Mutational analysis of a nanobody against a bacterial nucleotidyltransferase domain protein

The target is a bacterial protein containing a nucleotidyltransferase domain, and the binder is a 125-residue nanobody.

Target sequence: MDKQQAINLVRRYADVIRGQFPVRKVVLFGSYAHDTAHEYSDIDVAVLVEHIEGDLLDLEATLFRLGRGVDYRIEPVLREEGHDPSGLTAEILRTGHVVYSAV

Starting nanobody: QVQLVESGGGLVQAGGSLRLACIASGRTSSILAMAWFRQAPGKEREFVAAIYLLTGFTYYGESVKGRFTISRDNAKNTVYLQMNRLKPEDTAVYFCAAATGPVGLGYLESEFDFWGQGTQVTVSS

In silico complex, binder last:
């Protein structure tokens, strides 16, 4: 699978999750964003919301289940856009490919 | 295929509280998100609050943030709006709405497929 095919799958994924999460951004990162992917690589996806409410593990499990309906390789993480003490979300935004952004 | 019925509206003094309810019936398994909108006389309909039924995420209009709380009881197919510290400018008809597809963070009226008849809230000064 090439990078453009991964981007297209992540766009479909973004449409699915917007029915369940107040999505700010969806970002392709990891090996597909860096053009280092191989045939068994996961499709790493960051889902950004303004605030995380509830149990993070349950919410990420929901994101994972929604991804199975699109492509089994989708590996989502849920992040807060405005609260990033580790700097991980900023790094994902700087190096990743933004597939969806709310206006 | 989905019917929404609001209740709980009425007259209340400024600083008071009201709790609105919206009961959904019909094909309720198709509903992804529910929201409250309001319309004051002579004004356009304004988004108030939304809740995503599967995840429980909430989102609030700027004018009500911190004063209003949207919540759900999925077993009863009901969404609530707790309105605290009410002001005369909260006077409006409050409408319940349901979306069966994705919604943006603008929460546009066109993104909601089903609407209730509305319930009047009047806040006296």
């Amino acid at each position: 699978m090439d990078k453009q095919q991964a981007i297209n799958l992540v766009r479909r994924y973004a449409d699915v999750i917007r029915g369940q999460f107040p999505v700010r951004k969806v970002v392709l990162f990891g090996s597909y964003a860096h053009d280092t992917a191989h045939e068994y690589s996961d499709i790493d996806v960051a889902v950004l919301v303004e605030h995380i409410e509830g149990d993070l593990l349950d919410l990420e499990a929901t994101l994972f289940r929604l991804g199975r309906g699109v492509d089994y390789r989708i590996e989502p993480v849920l992040r807060e856009e405005g609260h990033d003490p580790s700097g991980l979300t900023a790094e994902i935004l700087r190096t990743g490919h933004v597939v969806y952004s709310a206006v | 295929q989905v019917q929404l019925v609001e209740s709980g509206g009425g007259l209340v003094q400024a600083g008071g509280s009201l709790r609105l309810a919206c009961i959904a019936s019909g094909r309720t398994s198709s509903i992804l998100a529910m929201a409250w909108f309001r319309q004051a006389p002579g004004k356009e309909r304004e988004f108030v609050a939304a809740i995503y039924l599967l995840t429980g995420f909430t989102y609030y209009g700027e004018s009500v943030k911190g004063r209003f709380t949207i919540s759900r009881d999925n077993a009863k197919n009901t969404v609530y709006l707790q309105m605290n510290r009410l002001k005369p400018e909260d006077t409006a008809v409050y409408f319940c709405a349901a979306a069966t597809g994705p919604v943006g963070l603008g929460y546009l009226e066109s993104e909601f497929d089903f609407w209730g008849q509305g319930t009047q809230v009047t806040v006296s000064s």

The site comprises the target's helical residues D15, R18, G19, Q20, L59 and T62, strand residue R24, and loop residues F21, P22, V23, H51, I52, E53 and A102. Numbering runs sequentially along each chain, without an antibody scheme. All structures, and all verdicts on whether a mutation helps, harms or preserves binding, come from computation rather than measurement. Each step mutates the running best, initially the starting nanobody, and is compared with it.

(1) G104->M adds a long side chain to CDR3, where the glycine only grazes target R18. The variant is a much poorer predicted binder. No reliable bound structure emerges, perhaps because the loop needs glycine's small size or backbone freedom here.

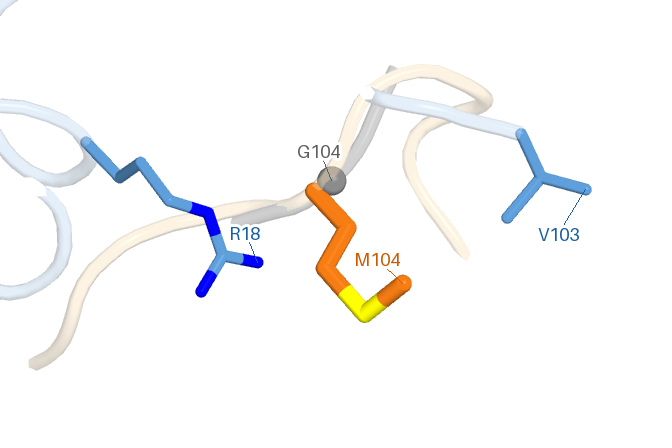
G104->M overlaid on the earlier pose near target R18 and V103, with the old side chain gray, the new one orange and target residues blue. These views use one predicted model apiece and draw its polar contacts as dashes; the text follows the consensus of the predictions, so the two can differ.

(2) V103->A shortens the neighboring binder residue, which also lies at the fringe of target R18. The calculation disfavors it. Alanine keeps the same faint contact, so the contacts do not explain the loss.

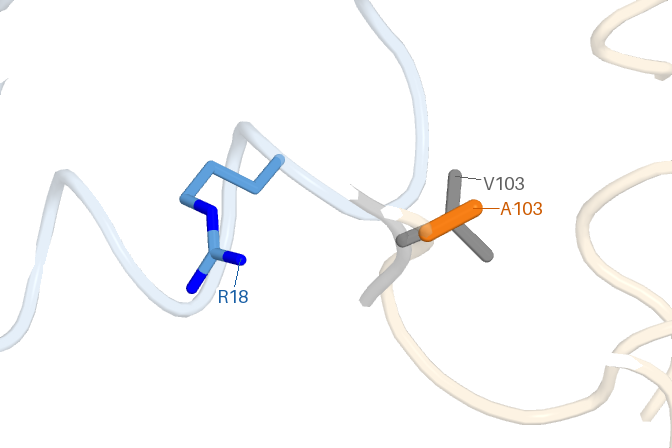
V103->A beside target R18.

(3) F57->R replaces a CDR2 ring that rests against target F21, P22, I52 and L59. This is predicted to impair binding severely. The complex can no longer be modelled with confidence, probably because a charged side chain is ill suited to this nonpolar patch.

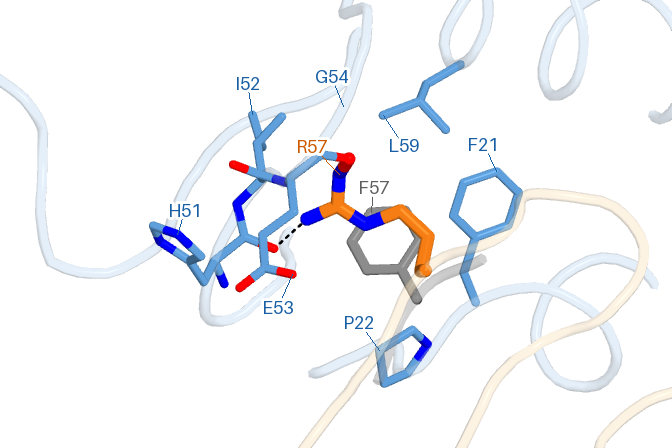
F57->R among target F21, P22, I52 and L59.

(4) L32->S + L105->E makes two leucines polar: CDR1 L32 lies against target G19, and CDR3 L105 against target P22, V23, R24 and A102. The pair is strongly disfavored by the calculation. No dependable pose results, and this step alone cannot apportion the blame.

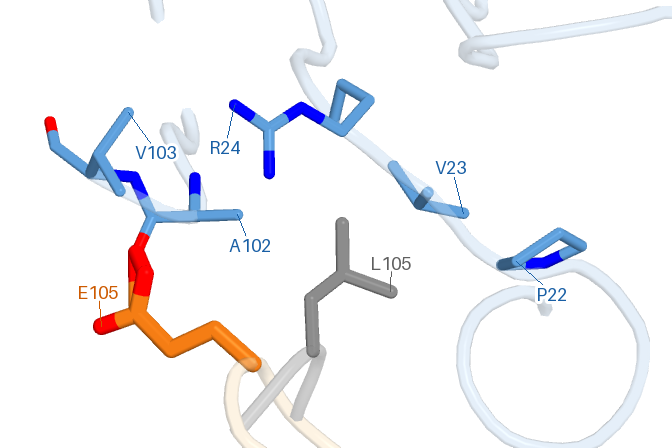
L105->E near target P22, V23, R24 and A102.

(5) L32->F puts an aromatic ring in place of the leucine that meets target G19. The result is a poorer predicted binder. Phenylalanine still touches G19 but finds no new partner, suggesting that extra nonpolar bulk has little to offer here.

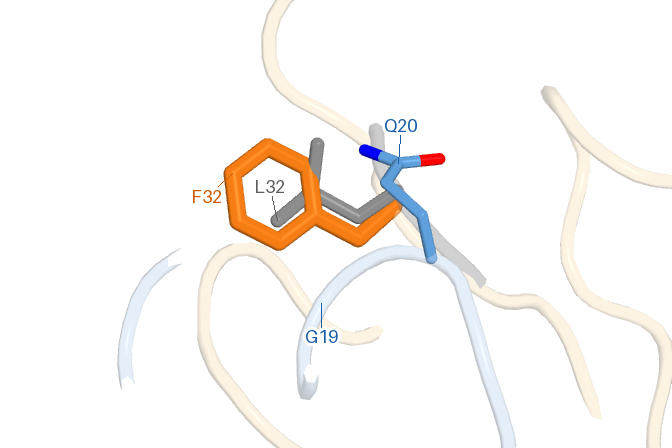
L32->F beside target G19 and Q20.

(6) F57->W + P102->G enlarges the ring on the target's F21, P22, I52 and L59 patch and removes the CDR3 proline that leans on target R18. Predicted binding falls sharply. The binder's placement becomes uncertain; crowding by tryptophan or a slacker loop could be responsible, but the two are not separated.

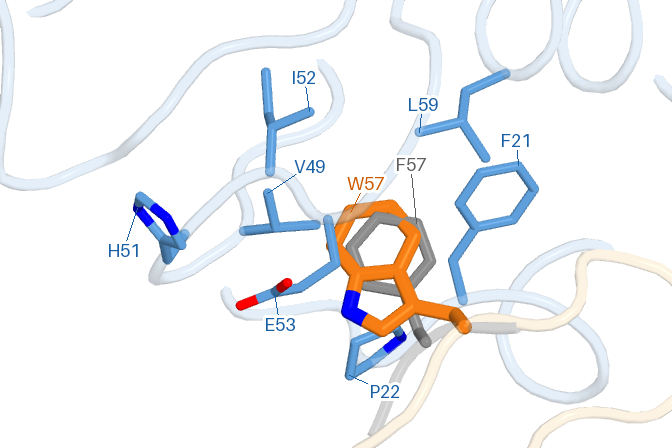
F57->W among target F21, P22, I52 and L59.

(7) P102->W exchanges the proline against target R18 for a large aromatic residue. The mutation is predicted to impair binding. Tryptophan touches D15 and R18 and hydrogen-bonds to the D15 backbone, but binder T58 loses its backbone hydrogen bond to target E53, and binder L105 loses contact with target V23. The local gain seems to come at the cost of fit elsewhere.

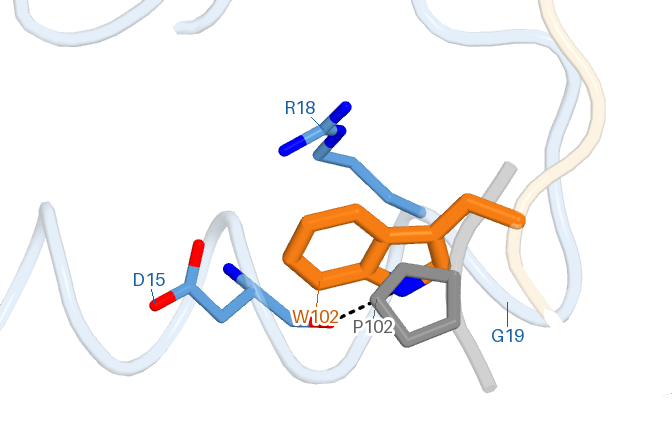
P102->W beside target D15, R18 and G19.

(8) L105->E, now alone, places a carboxylate where leucine meets target P22, V23, R24 and A102. This is a far poorer predicted binder, with no trustworthy pose. Although R24 offers a positive charge, the position apparently needs nonpolar contact. The mutation could by itself account for the outcome of step 4.

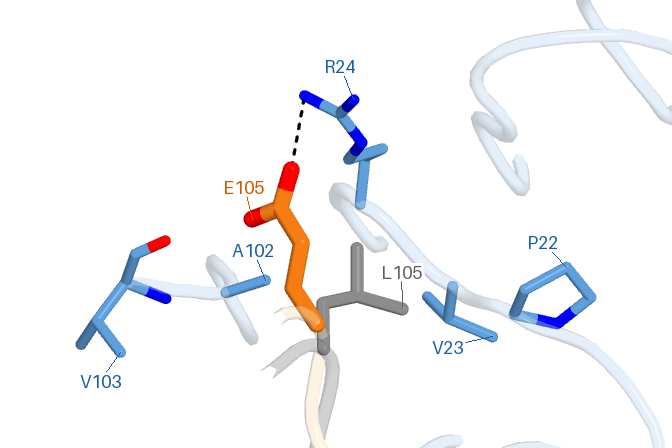
L105->E near target P22, V23, R24 and A102.

(9) P102->D introduces an acid in place of the proline touching target R18. The calculation disfavors it heavily and yields no convincing complex. Repulsion from target D15 may outweigh any attraction to R18, and since every replacement tried here fares worse, proline's compact, rigid ring probably matters too.

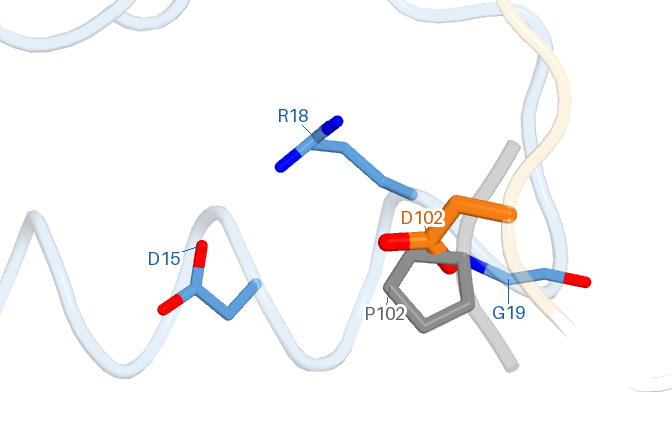
P102->D beside target D15, R18 and G19.

(10) L105->F swaps the leucine on target P22, V23, R24 and A102 for a larger nonpolar residue. It is predicted to impair binding, though less than glutamate does. The ring keeps the same partners, so greasy character seems to preserve the pose while leucine's shape presumably fits better.

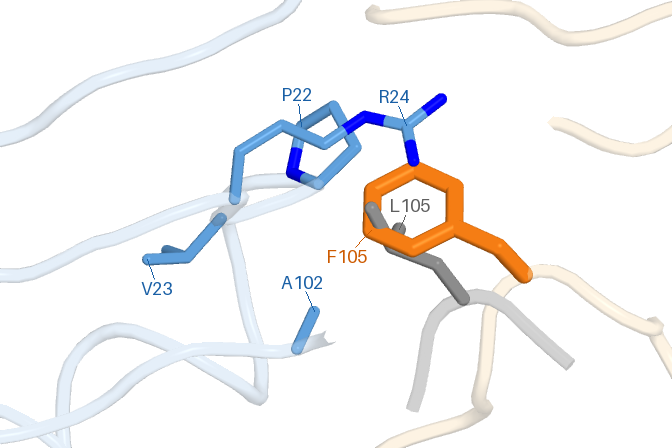
L105->F against target P22, V23, R24 and A102.

(11) E111->D shortens an acidic CDR3 residue that has no lasting contact with the target. The variant is a better predicted binder and becomes the running best. Aspartate also stays clear of the target, but a hydrogen bond appears between the backbones of binder V103 and target R18. The effect is likely indirect, through the conformation of CDR3.

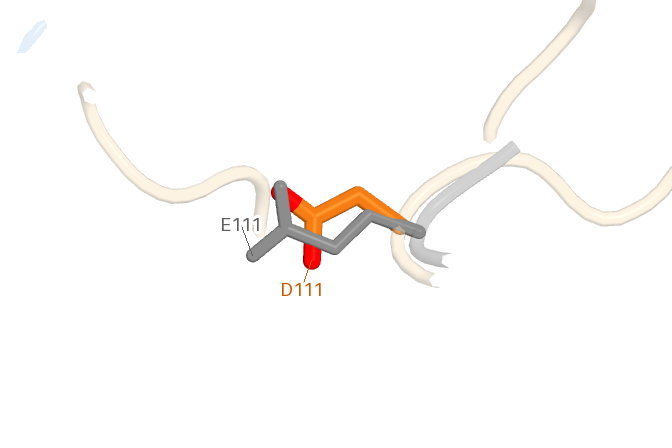
E111->D, with no target residue close enough to draw.

(12) L53->W enlarges a CDR2 residue that does not steadily touch the target. The calculation disfavors the change. Tryptophan merely brushes target Q20, and the backbone bond from binder V103 to target R18 disappears, possibly because the added bulk displaces the neighboring loops.

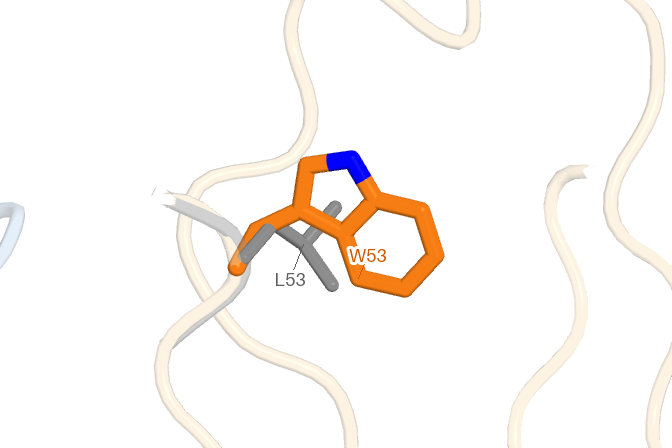
L53->W, with no target residue close enough to draw.

(13) L32->N substitutes a small amide for the leucine against target G19. This is predicted to improve binding, and it joins E111->D in the running best. Asparagine retains the G19 contact and adds a hydrogen bond to target Q20. That bond, which neither leucine nor phenylalanine can make with its side chain, plausibly explains the gain.

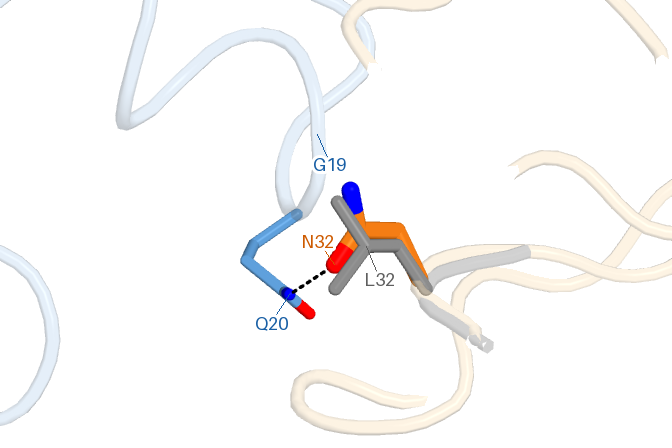
L32->N beside target G19 and Q20.

(14) G56->S + Y59->A alters two CDR2 residues at the rim, the glycine just reaching target E53 and the tyrosine just reaching target E50. The calculation favors the pair, and both are carried forward. Neither new residue makes a persistent target contact, so the gain is unexplained and cannot be assigned to either mutation.

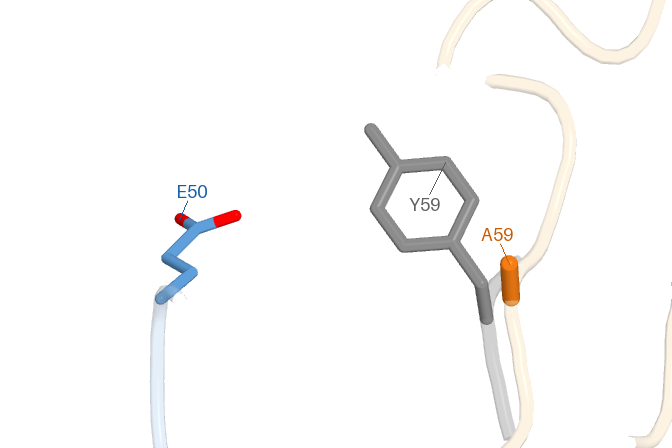
Y59->A near target E50.

(15) N32->S + L105->E replaces the asparagine that touches target G19 and bonds to Q20, along with the leucine on target P22, V23, R24 and A102. The variant is a much poorer predicted binder and has no credible pose. The earlier gains evidently do not rescue this pair, and because L105->E is so damaging alone, serine's own effect remains unknown.

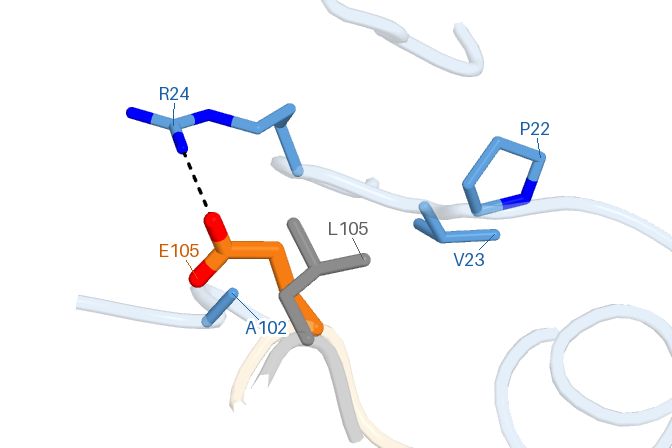
L105->E near target P22, V23, R24 and A102.

(16) G101->P constrains a CDR3 glycine that lightly touches target G19. A large loss of binding is predicted. Proline keeps that light touch, but binder P102 loses a contact the running best makes with target D15, and the backbone bond from binder V103 to target R18 breaks. Proline probably prevents the loop from following the target helix.

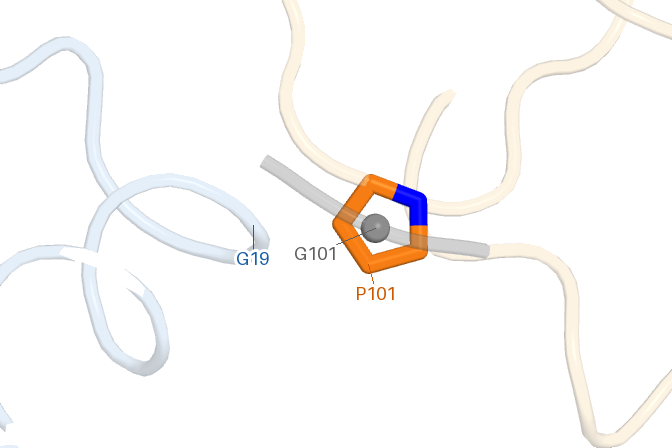
G101->P beside target G19.

(17) L108->E charges a CDR3 position with no regular target contact. Predicted binding is essentially unchanged, and the running best stays as it was. Glutamate likewise makes no steady contact, which may explain why a substitution so costly at binder position 105 is tolerated here.

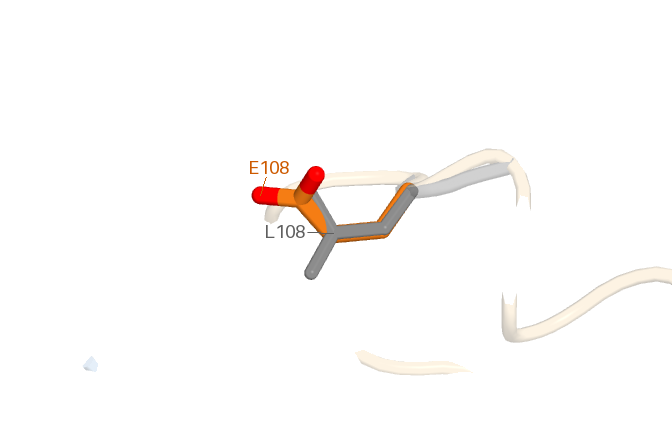
L108->E, with no target residue close enough to draw.

The best design overall is that of step 14, carrying L32->N + G56->S + Y59->A + E111->D. It is a far better predicted binder than the starting nanobody, and its interface is modelled with confidence.

Final nanobody: QVQLVESGGGLVQAGGSLRLACIASGRTSSINAMAWFRQAPGKEREFVAAIYLLTSFTAYGESVKGRFTISRDNAKNTVYLQMNRLKPEDTAVYFCAAATGPVGLGYLESDFDFWGQGTQVTVSS

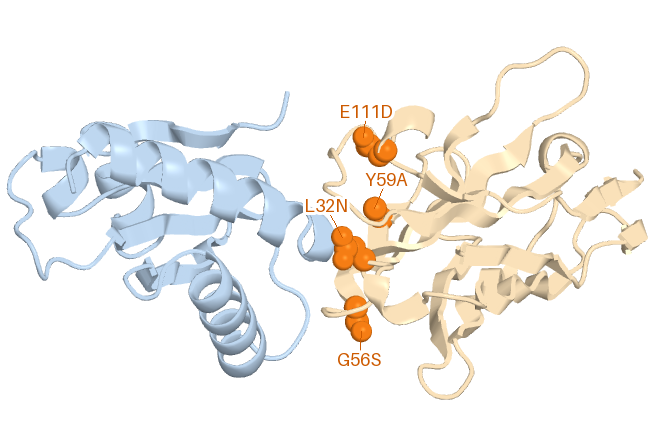
The final complex, with the target pale blue, the binder pale orange and side chains that differ from the start as orange spheres.

The predictions favor a binder with nonpolar side chains on either side of target P22: phenylalanine at 57 against target F21, I52 and L59, and leucine at 105 against target V23, R24 and A102. Around target G19 and Q20 they favor a small hydrogen-bonding amide, asparagine, at binder position 32. Binder Y52, L54 and T55 also cover this region, with T55 bonding to the Q20 backbone, although none of the three is varied here.

Along target D15 and R18, the calculation prefers the CDR3 run of G101, P102, V103 and G104, whose backbone bonds to R18 in the designs carrying D111. Serine at 56 and alanine at 59 are favored as a pair, and position 108 tolerates an acid. The changes to avoid, on these predictions, are arginine at 57, acids at 102 or 105, larger aromatic residues at 32, 53, 102 or 105, trimming V103, and filling or stiffening the glycines that flank P102 and V103.